# Designing a nanobody against a group-specific protein from Bacilli

Target sequence: MYKELSSGVKISITRSISTSFESYLASIGWDEERFSMEDFIASWQSYFQQNAAWIEKIPSDVLMSTEFHEEMAQKIDEVIAKILNEEPTAKQVETIEALQKGLDTNYTYDCKAEAAYIEQLLKEKQK

Starting nanobody, numbered sequentially along the chain: QVQLQESGGGLVQPGGSLRLSCAASGTIISRSSMGWYRQAPGKERELVASIRISGSTKYAESVEGRFTISRDNVKNTLYLQMNSLKPEDTAMYYCRDFLKDSWGQGTQVTVSS

Predicted starting complex, target first:
Amino acid sequence: MYKELSSGVKISITRSISTSFESYLASIGWDEERFSMEDFIASWQSYFQQNAAWIEKIPSDVLMSTEFHEEMAQKIDEVIAKILNEEPTAKQVETIEALQKGLDTNYTYDCKAEAAYIEQLLKEKQK
Amino acid sequence: QVQLQESGGGLVQPGGSLRLSCAASGTIISRSSMGWYRQAPGKERELVASIRISGSTKYAESVEGRFTISRDNVKNTLYLQMNSLKPEDTAMYYCRDFLKDSWGQGTQVTVSS
């Protein structure tokens, strides 16, 4: 099952989840009311089907198994929780504070990934 | 399996107070964004208050200053303290876990003179 996969495959899975999650949240503007776990999962599946050599390394009977699906759901929850709990860096806070003062805005953010999104949004507003 | 169970609704006079509770199981509310919605007869369900993992809160304009969302991470329970209640607050109130896209069954709040 998932625990039996090589460390290289496990790392690739983790990166695909985190990349897809951050991309999905950016696509909905980090708006929690728009969040759909189903839509995120579809986006993640589309991502790894286009990019993931690791899917070829997993037997199809494993991929379709209930045990593997449950293990993957737990892994997704873990990765999401880590992303949402990682605090913004001091540099991000400082940069956003300066941008918001210049733009007279007051966007909020609670984690490093959201801060990155807000910083990019603010930089685009300066143009 | 996520289960959200609301309680604390009831009949109250205008100006009164109620405290709603949402007991959660199968999810850890401190690892998610949580919210309270309400739906009055003939209206669409609307977000009343939300609380993020960080503790940051947001409120609908119609309830700001009167309602307070909070959570007890030990009891895994979400709360909505509702003060200065008005007849317009009459609705079915629902708890939501945003990341799990899960809803409770609802608890009725009726504010009548």

All structures and binding effects described here are computed, not measured.

## The CDR2 and CDR3 loops

For the S54->E mutant, predicted affinity declines sharply. In the starting design, S54 in CDR2 hydrogen-bonds to the target's D110 and rests against it. With glutamate there, the complex cannot be placed reliably, plausibly because two negative charges repel each other. The starting design remains the running best.

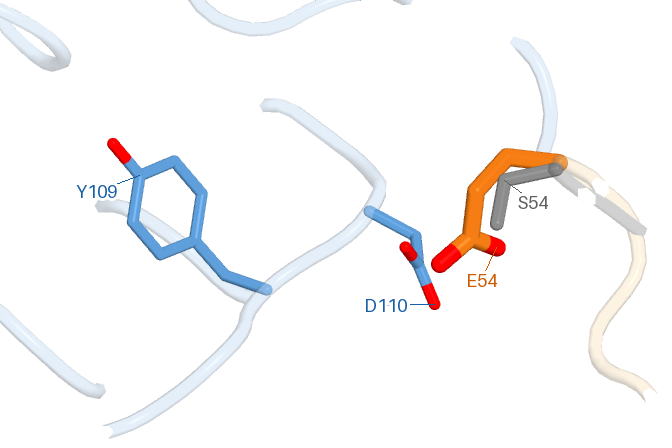
S54->E laid onto the earlier pose near the target's Y109 and D110, with the old side chain gray, the new one orange and target residues blue. The close-ups each come from a single predicted structure, whose polar contacts are dashed; the text goes by what most predictions agree on, which may be fewer bonds.

It would seem that L99->I with K100->R, both in CDR3, leaves predicted affinity lower. L99 lies against the target's F35 and L84, whereas I99 touches I80 and L84. R100 keeps the lysine's salt bridge to the target's D77, and the binder's R52 gains packing against D110. Losing F35 may be the cost, but the two changes cannot be judged separately. Neither is kept.

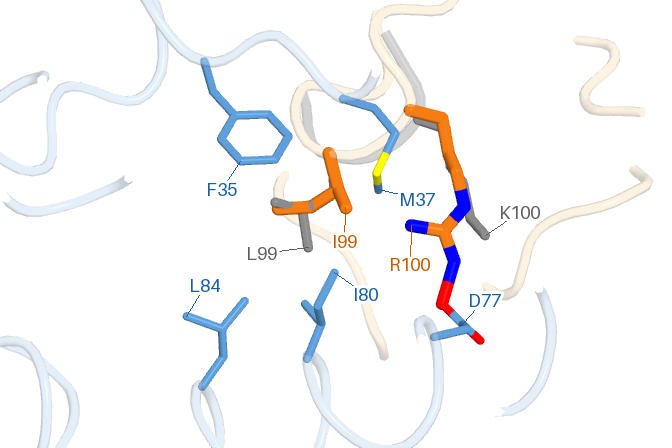
L99->I and K100->R with the target's F35, M37, D77, I80 and L84.

Incorporating F98->D is expected to reduce affinity greatly. The ring of F98, in CDR3, rests on the target's E32 and E33. Aspartate removes that broad surface and brings a negative charge to two glutamates, which may be why no dependable pose emerges.

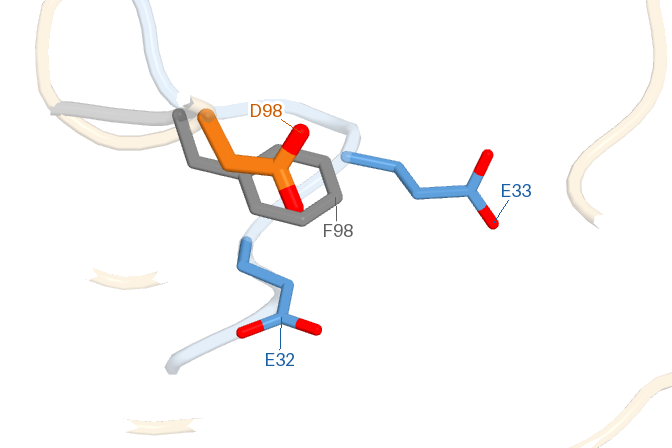
F98->D laid onto the earlier pose beside the target's E32 and E33.

Here's what R52->E with L99->I does in the model: it lowers affinity steeply. R52, in CDR2, forms salt bridges with the target's E32, D110 and E114 and a hydrogen bond to the backbone of W30. The mutant has no convincing pose. Reversing a charge amid these acids is the likely cause, although the change at 99 may contribute.

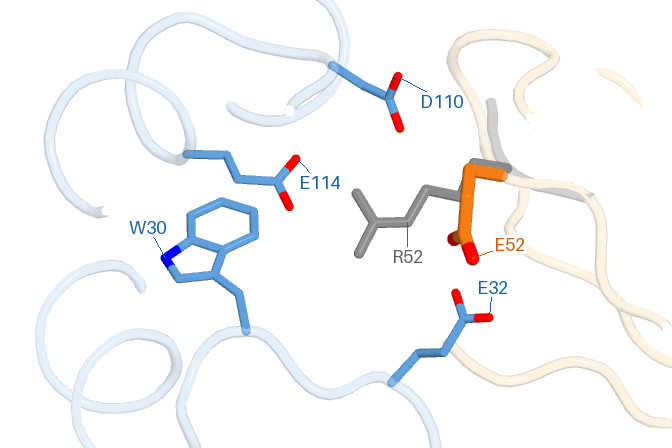
R52->E laid onto the earlier pose among the target's W30, E32, D110 and E114.

The mutant combining S56->P and K100->R is expected to bind far more weakly than the running best. S56, in CDR2, hydrogen-bonds to the target's D110, while K100 pairs with D77. Proline lacks a hydroxyl and constrains the backbone, so it could disturb the loop. With two changes and no trustworthy pose, however, the blame stays unassigned.

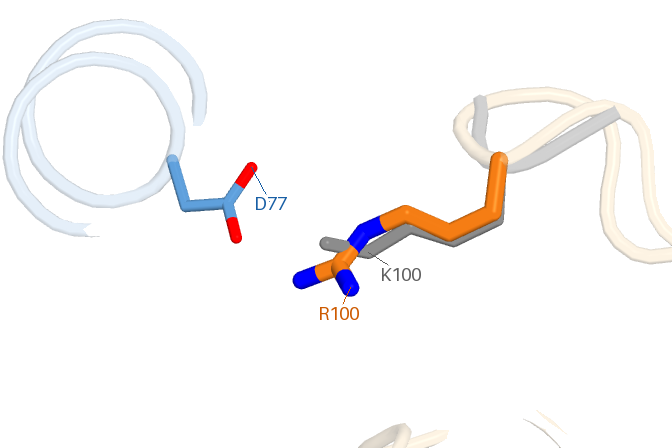
K100->R laid onto the earlier pose beside the target's D77.

Against the target, R96->M is predicted to fare much worse than the running best. R96, in CDR3, only grazes the target's E33 and F35, yet the model cannot settle on a pose without it. These contacts do not explain so large a loss. The arginine may support the loop or help offset the target's negative charge.

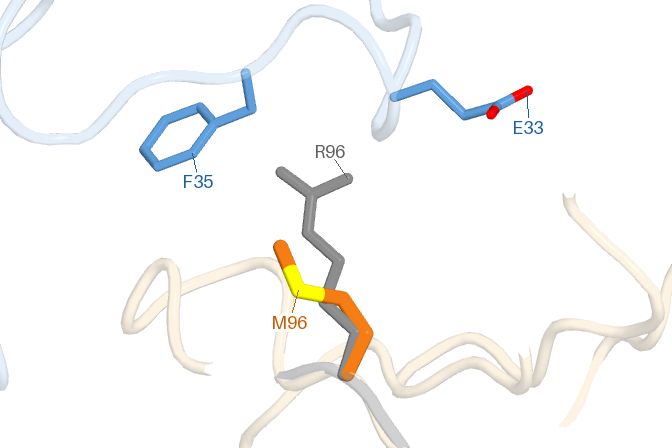
R96->M laid onto the earlier pose near the target's E33 and F35.

## Around the target's D110 and L84

For the K58->R mutant, computed affinity holds about steady. K58, in CDR2, has no lasting contact with the target, while arginine reaches a hydrogen bond with T108 and a salt bridge with D110. Such bonds replace interactions with water, so they need not bring a net gain. The binder keeps K58.

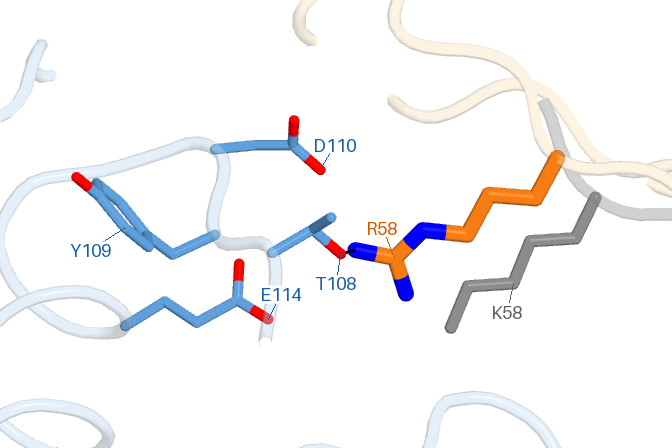
K58->R with the target's T108, Y109, D110 and E114.

It would seem that R52->I leaves predicted affinity far lower. Isoleucine cannot reproduce the arginine's salt bridges to the target's E32, D110 and E114, and the pose becomes uncertain. Since this change adds no negative charge, simply losing the arginine appears to be enough.

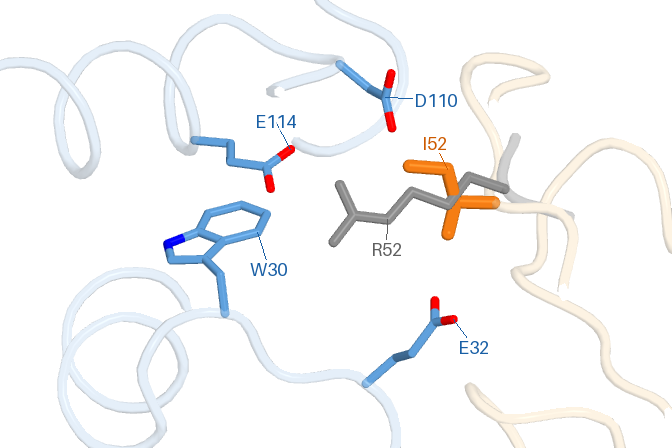
R52->I laid onto the earlier pose among the target's W30, E32, D110 and E114.

Incorporating S54->A and L99->H is predicted to boost affinity. A54 gives up the serine's hydrogen bond to the target's D110 but still sits against that residue. H99 keeps contact with the target's F35 and loses L84. A ring may suit the aromatic F35, but the contacts do not account for the gain, and neither change can claim it alone. Both enter the new running best.

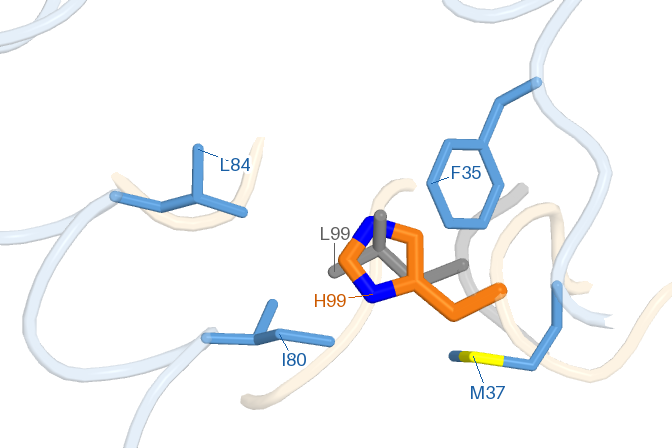
L99->H with the target's F35, M37, I80 and L84.

Here's what I53->V does to this binder: it raises computed affinity. Both side chains at this CDR2 position lean on the target's L84, and the binder's S33 now also packs against E32. Valine is one carbon smaller, which may let the surfaces settle together while preserving the hydrophobic contact. V53 is carried forward.

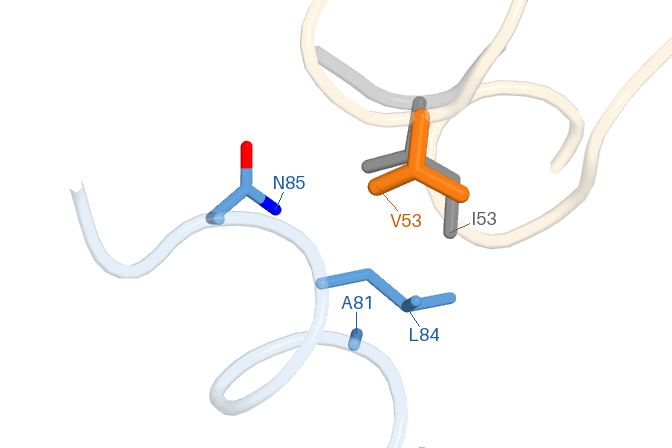
I53->V with the target's A81, L84 and N85.

The R52->P mutant is predicted to show much weaker binding than the running best. Proline offers no charge to the target's E32, D110 and E114 and may also bend CDR2. No reliable pose is found, in keeping with the other replacements of this arginine.

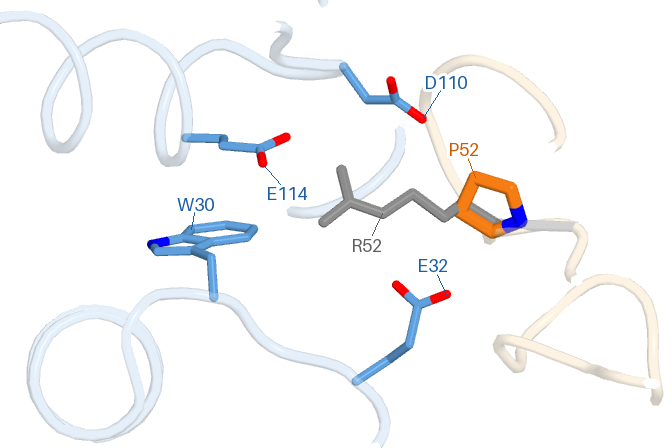
R52->P laid onto the earlier pose among the target's W30, E32, D110 and E114.

## The surface around the target's E32 and its neighbors

Against the target, F98->I is expected to do far worse than the running best. Isoleucine is hydrophobic like phenylalanine, yet it yields no credible pose. Taken with the aspartate result, this suggests that the flat ring itself matters for covering the target's E32 and E33.

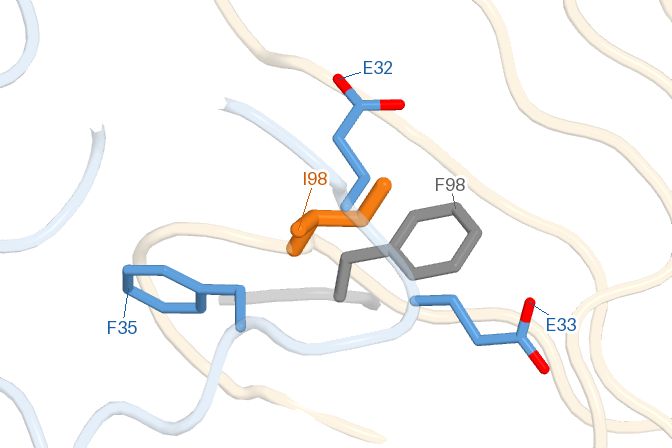
F98->I with the target's E32, E33 and F35.

For the A54->Q mutant, predicted affinity is essentially unchanged. Alanine only rests on the target's D110. Glutamine also hydrogen-bonds to the backbone of the target's L84, E86 and D110 and lies against N85. The binder's R52 and S56 gain packing on D110, while S33 loses its packing on E32. Because glutamine fits, the earlier trouble with glutamate probably reflects charge more than size. The extra bonds bring no clear benefit, and A54 stays.

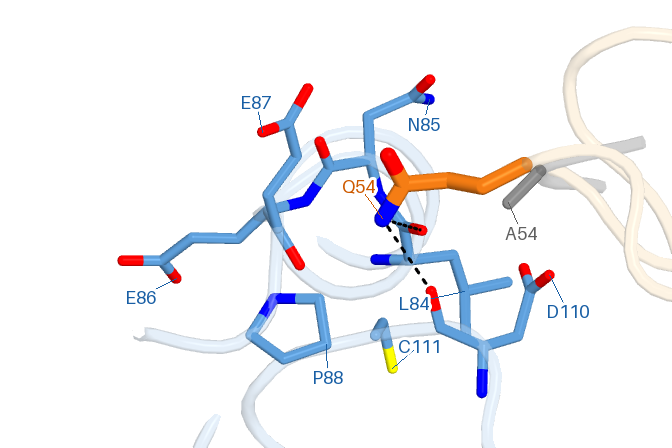
A54->Q with the target's L84, N85, E86 and D110.

It would seem that R96->E leaves modelled affinity much lower. The arginine only brushes the target's E33, but its replacement again leaves the pose unresolved. Repulsion from E33 is possible, though neutral methionine also fares badly, which points to a need for something the arginine supplies.

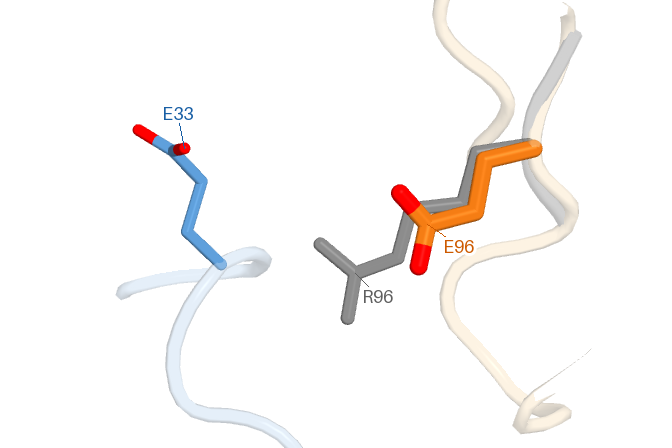
R96->E laid onto the earlier pose near the target's E33.

Incorporating S33->Y is not expected to alter affinity appreciably. S33, in CDR1, touches the target's E32, and tyrosine reaches L84 as well, while the binder's H99 picks up M37. However, the target's E33 loses both its hydrogen bond from the binder's Y37 and its packing with F98. Gains and losses may cancel, and S33 is retained.

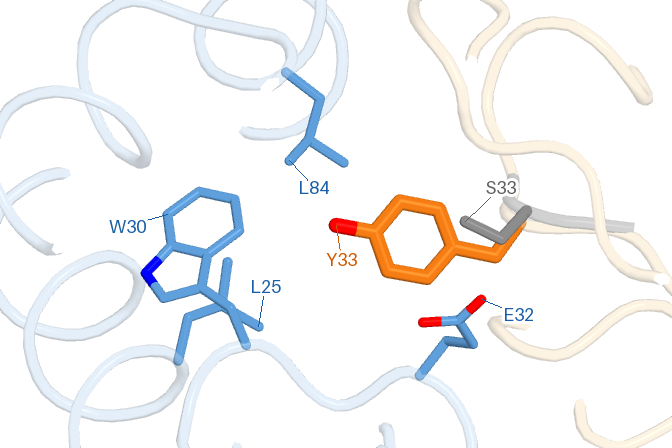
S33->Y with the target's L25, W30, E32 and L84.

Here's what H99->F does in the prediction: it raises affinity. Histidine packs only against the target's F35, whereas phenylalanine spans E32, F35, I80 and L84. The binder's S33 loses its packing on E32. A larger, nonpolar ring probably fills this mostly hydrophobic patch better, and F99 joins the running best.

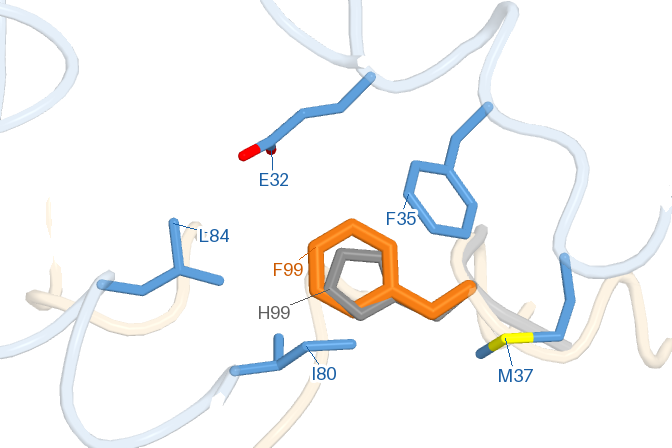
H99->F with the target's E32, F35, M37, I80 and L84.

## What the target wants from a binder

The best design overall carries I53->V, S54->A and L99->F. It is predicted to bind far better than the starting nanobody, with a confidently modelled interface.

Final sequence: QVQLQESGGGLVQPGGSLRLSCAASGTIISRSSMGWYRQAPGKERELVASIRVAGSTKYAESVEGRFTISRDNVKNTLYLQMNSLKPEDTAMYYCRDFFKDSWGQGTQVTVSS

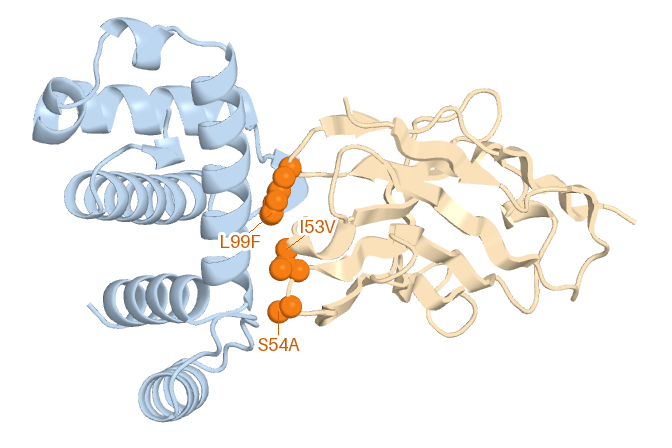
The final complex, with the target pale blue, the binder pale orange and side chains that differ from the start as orange spheres.

The predictions favor a binder that meets the target's acids with positive charge. Arginine at binder position 52 is central, bridging the target's E32, D110 and E114. R96 appears necessary despite its light contact. K100 pairs with the target's D77, and arginine there appears only in paired changes that rank lower.

They also favor phenylalanine at binder position 98, over the target's E32 and E33, and at 99, against F35, I80 and L84. Position 53 suits a compact hydrophobic valine beside the target's L84, and 54 suits an uncharged residue beside D110. Around this core, the binder's S33 hydrogen-bonds to E32 and S56 to D110, R31 rests on A81, and framework residues Y37 and L47 hold E33.

The predictions disfavor acidic side chains facing this acidic surface, any tested replacement of the binder's R52, R96 or F98, and possibly proline at 56. Extra contacts are not enough by themselves: R58, Q54 and Y33 each add some without improving predicted affinity.